Researcher: The target is an OsmC family protein from Carboxydothermus: MIKVTWEGKMKFRGIGPSNHEVFMDTDAAGGEDTAARPAEVMMMSLGGCTGMDVVAILNKMQIAGYEFWLEIEPTWAEDHPKILKHVKMTYCFKGENLPKDKIERAVFLSQTKYCRVSNTLIKAAPMEVYINLNGETWQLKTQ

The starting design is a 77-residue minibinder: SAQAEEDFELLMLLLNNAADERMSYRRRAPEDATPAQRRAEVDELVQQAEDIYAEYGAPSQRPQVDRFTRRLYDFLQ

This is the structural model for those sequences.
């Protein structure tokens, strides 16, 4: 069970079966700006889910010695409910002798076949997927 | 093909990791699911393995799916 508890003003504490906390807050409506917004956490869960797939696959391929991060640019509807309209995802890698084809395969399999968050969200909004390897960026077609 | 067989191995790696996480959670918090819910979760994971096999698997990889399936249903017992 996931439990999300109101802690006063606009602050909320979430805890799940892993027994680890996530906090949410806002700077509006009397919020004190102490934590990420719900929409930010939604995007963070996307990055975490697919990022873990990518790392697991690269470990299996015996690829190591790299830095890795994701840059996620959501677009929200202007009118309420401000639903997700589009996501631009960039998988960023820095390291020596990183094989492009294996990096592309890891991202492709996570995005198209495995990541539950990505495959859930694609039903609501299109996603564009990019790879940045040592400063070079190109689009990965996932459809 | 060689590419399909490699894709099978990578996707089964991810599926095994997800199954391990699910089983670990159920061991830590057994009260969070009924027996029926646990069975439904296992059935879904087994179906994912069958879908991976159907799209990517070679006949020589079938035993991996069968072992995965047996392991998950053994967890319910």
């Amino acid at each position: 069970m996931i439990k999300v508890t109101w802690e006063g003003k606009m602050k909320f504490r979430g805890i799940g079966p892993s027994n680890h906390e996530v906090f949410m807050d806002t700077d509006a409506a009397g919020g004190e700006d102490t934590a990420a917004r719900p929409a930010e956490v939604m995007m963070m869960s996307l990055g975490g889910c697919t990022g873990m797939d990518v790392v697991a696959i690269l470990n299996k391929m015996q690829i190591a010695g790299y830095e890795f991060w994701l840059e996620i640019e959501p677009t929200w509807a202007e009118d309420h409910p401000k639903i997700l309209k589009h996501v631009k995802m960039t998988y960023c890698f820095k390291g020596e002798n990183l094989p492009k084809d294996k990096i592309e395969r890891a991202v492709f399999l996570s995005q198209t076949k495995y990541c539950r968050v990505s495959n859930t969200l694609i039903k609501a909004a299109p996603m564009e997927v990019y790879i940045n390897l040592n400063g070079e960026t190109w689009q990965l077609k996932t459809q | 093909s060689a590419q399909a067989e490699e894709d099978f191995e990578l996707l089964m790696l991810l599926l095994n990791n997800a199954a391990d996480e699910r089983m670990s959670y159920r061991r830590r918090a057994p009260e969070d699911a009924t027996p029926a819910q646990r069975r439904a979760e296992v059935d879904e994971l087994v179906q994912q393995a069958e879908d991976i096999y159907a799209e990517y698997g070679a006949p020589s990889q079938r035993p991996q799916v069968d072992r995965f399936t047996r392991r998950l249903y053994d967890f319910l017992q």

Where do they meet?

Modeller: All structures and binding effects here are model predictions, with no experiment behind them. The binder's first helix lies across a helical patch of the target, where Ala56, Ile57, Met61, Leu109 and Tyr114 sit among charged Asp53, Lys60, Arg105, Lys113 and Arg116. Farther along, it reaches the target loop around Pro17.

Researcher: The first round makes Glu6→Leu and Leu14→Arg in that helix. What happens?

Modeller: Glu6 grazes target Met61, while Leu14 rests against target Asp53, Ile57 and Tyr114. The pair ranks worse, with no reliable pose. Arginine may suit that partly nonpolar spot poorly, but either mutation could be responsible.

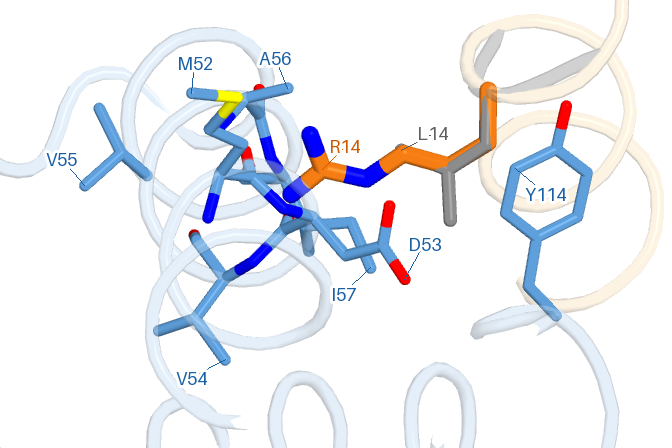
Leu14→Arg overlaid on the earlier pose, with the old side chain gray, the new one orange, and target residues including Asp53, Ile57 and Tyr114 blue. Only one of the repeated predictions is pictured each time, with dashes for its possible hydrogen bonds; the discussion ignores those that don't recur across predictions.

Researcher: What about Leu14→Met with Arg28→Leu, where the arginine skims target Pro17 and Ser18?

Modeller: Predicted affinity falls, and the binder's placement is uncertain. Flexible methionine may fill leucine's space less well, though the two effects cannot be separated.

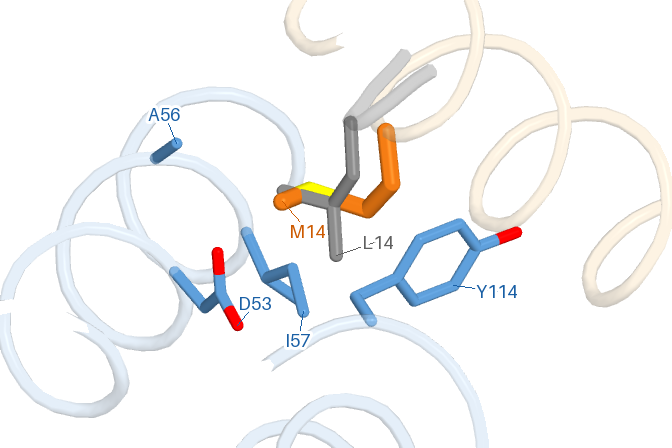
Leu14→Met beside target Asp53, Ile57 and Tyr114.

Researcher: And Leu15→Phe with Tyr25→Phe?

Modeller: Leu15's backbone hydrogen-bonds to target Tyr114, and Tyr25 leans on target Pro17. This variant comes out behind in the prediction, with no dependable structure to explain why.

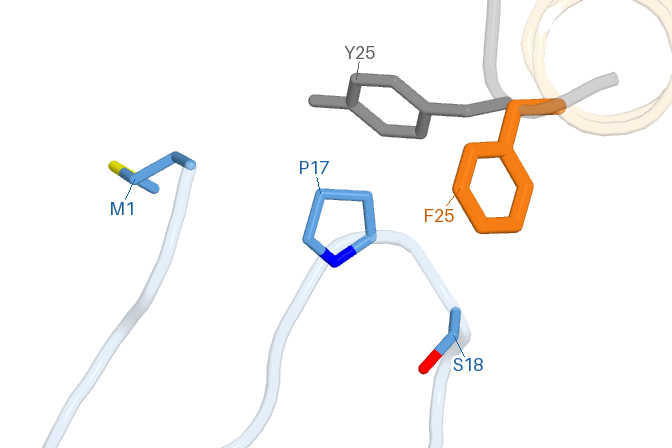
Tyr25→Phe near target Met1, Pro17 and Ser18.

Researcher: Leu11 lies against target Leu109 and Lys113. How does Leu11→Ala with Leu14→Lys fare?

Modeller: By the model, it is less likely to bind, and no clear pose emerges. Trimming one leucine and replacing another with a charge probably sacrifices nonpolar packing.

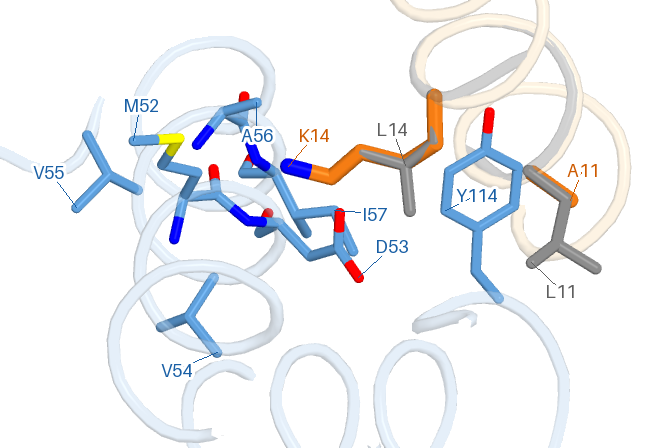
Leu14→Lys and Leu11→Ala overlaid on the earlier pose, with target Asp53, Ile57 and Tyr114.

Researcher: And Leu14→Ile alone, beside target Ile57 and Tyr114?

Modeller: It ranks worse and cannot be placed reliably, so the starting design remains the running best. Isoleucine is similarly hydrophobic but branches nearer the backbone, suggesting that shape matters here.

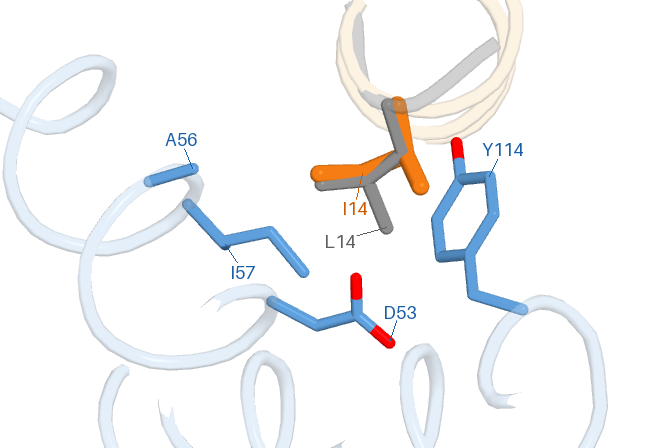
Leu14→Ile beside target Asp53, Ile57 and Tyr114.

Researcher: What do Leu11→Glu and Ala18→Gln do?

Modeller: Leu11 contacts target Leu109 and Lys113, while Ala18 hardly reaches target Tyr114. The pair brings a predicted gain and becomes the running best. Glu11 keeps that packing, forms a salt bridge with target Lys113 and hydrogen-bonds to target Tyr114, whose backbone bonds to Gln18. Elsewhere, binder Glu9 pairs with target Lys60 and Arg28 engages the target loop, while binder Glu55 loses its bridge to Lys113, and Leu14 and Leu15 lose their backbone bonds to Tyr114. The new polar network plausibly outweighs the losses, but neither mutation can take sole credit.

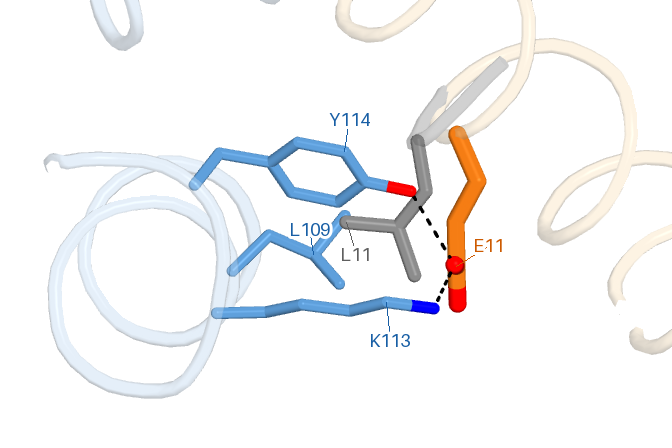
Leu11→Glu with target Leu109, Lys113 and Tyr114.

Researcher: What does Tyr25→Phe do by itself?

Modeller: In the running best, Tyr25 touches target Pro17 and hydrogen-bonds to the backbone of target Met1. The mutation gives a predicted loss. Phenylalanine keeps the proline contact but lacks the bond, so the hydroxyl probably helps.

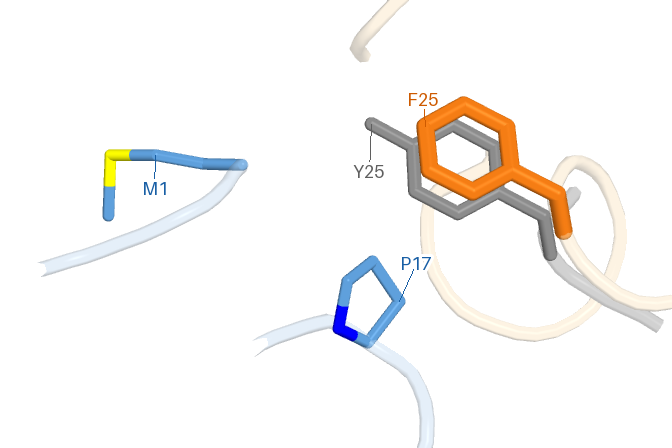
Tyr25→Phe with target Met1 and Pro17.

Researcher: How about Glu11→Leu with Gln18→Arg, changing the partners of target Lys113 and Tyr114?

Modeller: That comes out behind in the prediction. Leu11 still packs but cannot form the salt bridge, and binder Glu9 and Arg28 lose their new contacts. Arg18 bonds to target Tyr114 but approaches target Arg116, so repulsion may add to the cost.

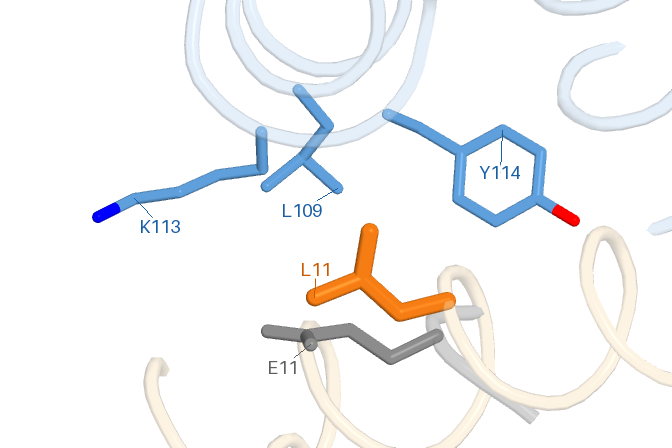
Glu11→Leu with target Leu109, Lys113 and Tyr114.

Researcher: Asn17 only brushes target Ala56. What about Asn17→Leu?

Modeller: The ranking is essentially unchanged, and Asn17 stays. Leucine makes the same marginal contact, apparently burying too little to matter.

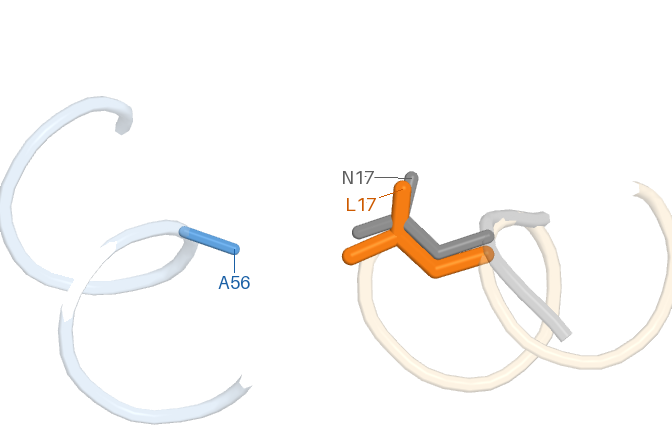
Asn17→Leu near target Ala56.

Researcher: And Asp7→Gln with Leu13→Val?

Modeller: Asp7 forms a salt bridge with target Arg105, and Leu13 now sits against target Ala56, Ile57 and Lys60. Predicted affinity rises, and both mutations carry forward. Gln7 hydrogen-bonds to that arginine, while Val13 retains the Ala56 and Lys60 contacts. Binder Glu11 and Arg28 lose some hydrogen bonding, so the contacts do not readily explain the gain.

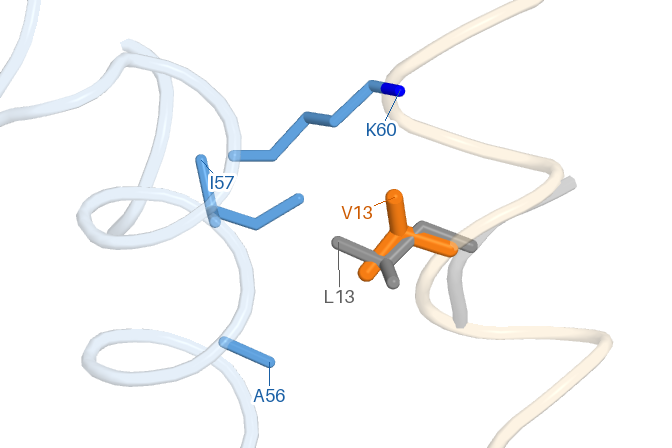
Leu13→Val with target Ala56, Ile57 and Lys60.

Researcher: What follows from Glu6→Met with Ile52→Met, the latter in the binder's second helix?

Modeller: Glu6 now forms a salt bridge with target Arg105, and Ile52 lightly touches target Lys113 and Tyr114. The predicted loss is large, with no trustworthy pose. Removing the remaining acid paired with that arginine may hurt, as may altered packing between the binder's helices.

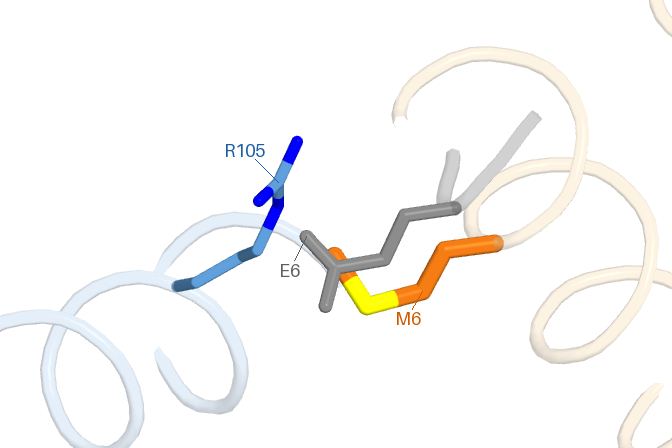
Glu6→Met near target Arg105.

Researcher: Gln7 hydrogen-bonds to target Arg105. What does Gln7→Arg do?

Modeller: It ranks far worse. The pose is unresolved, but repulsion between the arginines is a likely cause.

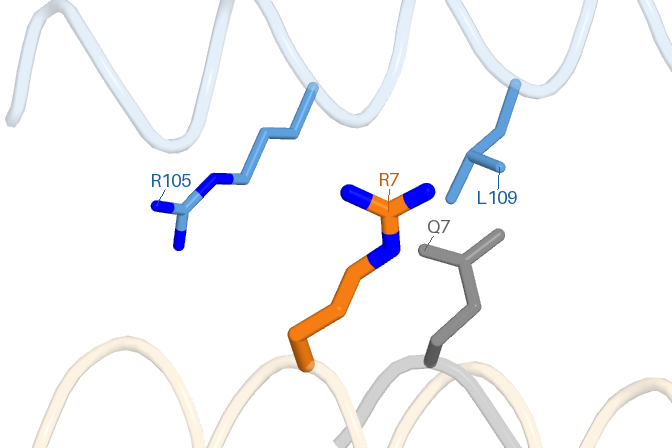
Gln7→Arg near target Arg105 and Leu109.

Researcher: And Leu10→Phe with Val13→Leu?

Modeller: Leu10 nestles among target Ile57, Lys60 and Met61, with Val13 against target Ala56 and Lys60. Predicted affinity falls sharply, leaving no convincing pose. Earlier designs accommodate Leu13, so suspicion falls more on the bulky ring.

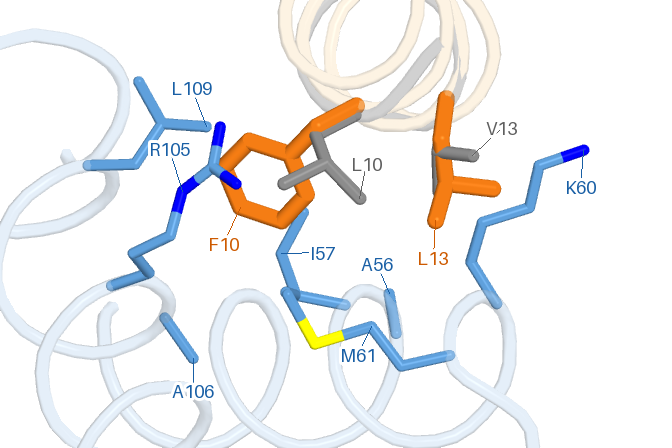
Leu10→Phe and Val13→Leu overlaid on the earlier pose, with target Ala56, Ile57, Lys60 and Met61.

Researcher: What about Glu11→Leu with Asp32→Glu?

Modeller: Glu11 bonds to target Lys113 and Tyr114, and Asp32, in a binder loop, bonds to the backbone of target Met1. The variant comes out far behind in the prediction. Glu32 preserves the loop contacts, but Leu11 gives up the salt bridge and side-chain hydrogen bond, and Gln18 loses its bond too. That disruption probably dominates, despite a new bridge from binder Glu21 to target Arg116.

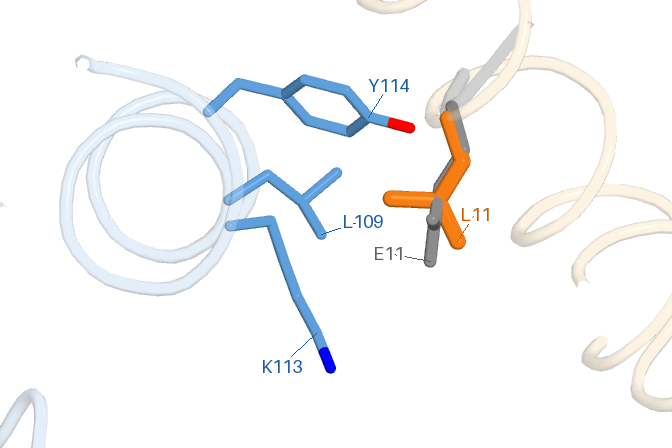
Glu11→Leu beside target Leu109, Lys113 and Tyr114.

Researcher: How do Leu10→Tyr and Arg28→Lys fare?

Modeller: Leu10 occupies the target patch around Ile57 and Met61, while Arg28 rests on target Pro17 and Ser18. By the model, binding becomes much less likely, with no settled pose. Another ring at position 10 may fit poorly, though the lysine could contribute.

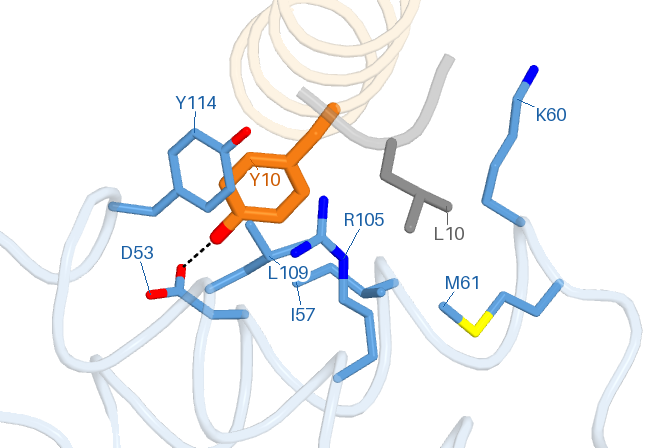
Leu10→Tyr among target Ile57, Lys60, Met61 and Leu109.

Researcher: And Leu10→Phe alone, at that same patch?

Modeller: It ranks far worse. The ring reaches target Lys102, Arg105 and Leu109 but leaves Lys60, and binder Tyr25 and Asp32 lose some contact with target Met1. The larger side chain may shift the helix, so touching more residues need not mean fitting better.

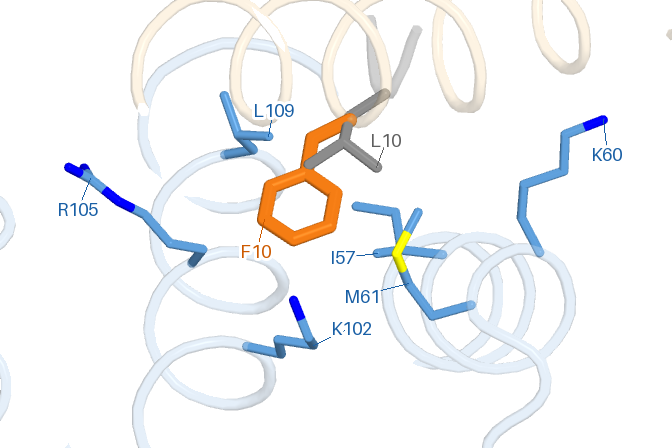
Leu10→Phe among target Ile57, Lys60, Met61, Lys102, Arg105 and Leu109.

Researcher: Binder Arg22 sits close to target Arg116. What does Arg22→Phe do?

Modeller: It comes out ahead in the prediction and joins the running best. Phe22 makes no consistent target contact, so relief from charge repulsion is the likely benefit. Binder Arg28 also gains a hydrogen bond to the backbone of target Pro17.

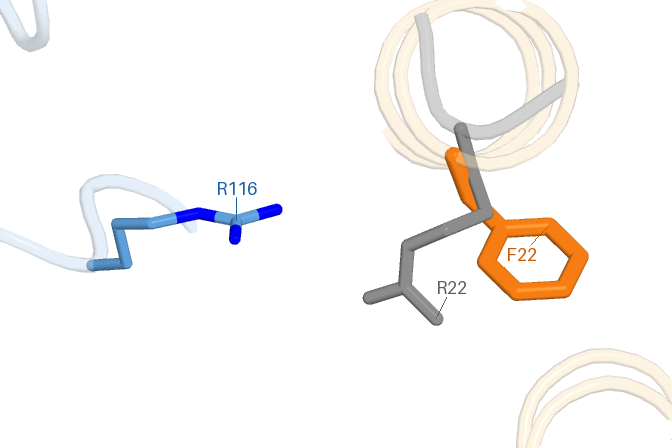
Arg22→Phe near target Arg116.

Researcher: And Leu14→Asp with Arg28→Thr?

Modeller: Leu14 still lies against target Asp53, Ile57 and Tyr114, and Arg28 holds the target's Pro17 loop. A large predicted loss follows, without a credible pose. Aspartate would place a negative charge beside target Asp53, and threonine may be too short to reach the loop.

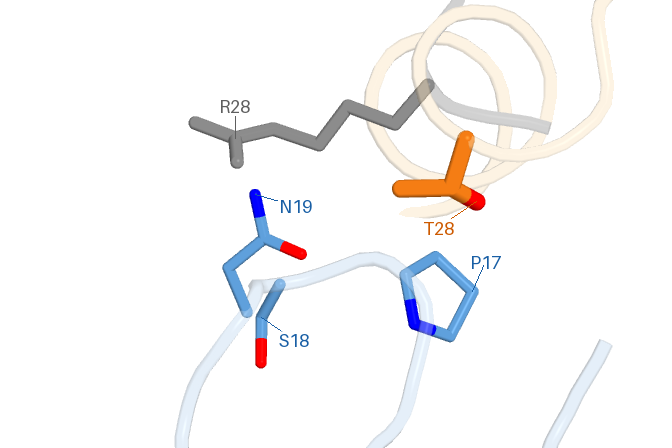
Arg28→Thr near target Pro17, Ser18 and Asn19.

Researcher: Which design is best overall?

Modeller: The one carrying Asp7→Gln, Leu11→Glu, Leu13→Val, Ala18→Gln and Arg22→Phe, which ranks far better than the start and has a confidently predicted interface: SAQAEEQFELEMVLLNNQADEFMSYRRRAPEDATPAQRRAEVDELVQQAEDIYAEYGAPSQRPQVDRFTRRLYDFLQ

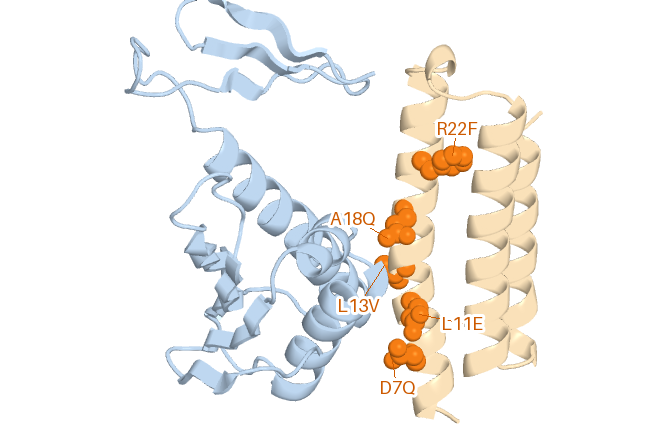
The final complex, with the target pale blue, the binder pale orange and side chains that differ from the start as orange spheres.

Researcher: So what does this target want from a binder?

Modeller: The predictions favor leucines at binder positions 10 and 14, covering the target surface around Ile57, with Val13 alongside. Around them they favor acids facing positive charges: binder Glu6, Glu9 and Glu11 pair with target Arg105, Lys60 and Lys113, respectively. Binder Gln7 hydrogen-bonds to target Arg105, as Glu11 and Gln18 do to target Tyr114, though the gains at positions 7, 11, 13 and 18 come only from paired mutations. Binder Tyr25, Arg28 and Asp32 hold the target's loops at Met1, Pro17 and Ser18.

The predictions argue against aromatic rings at position 10, reshaping or charging position 14, and removing Tyr25's hydroxyl or Glu11's carboxylate. They also disfavor arginine at positions 7 and 22, and perhaps 18, where it faces the target's own arginines.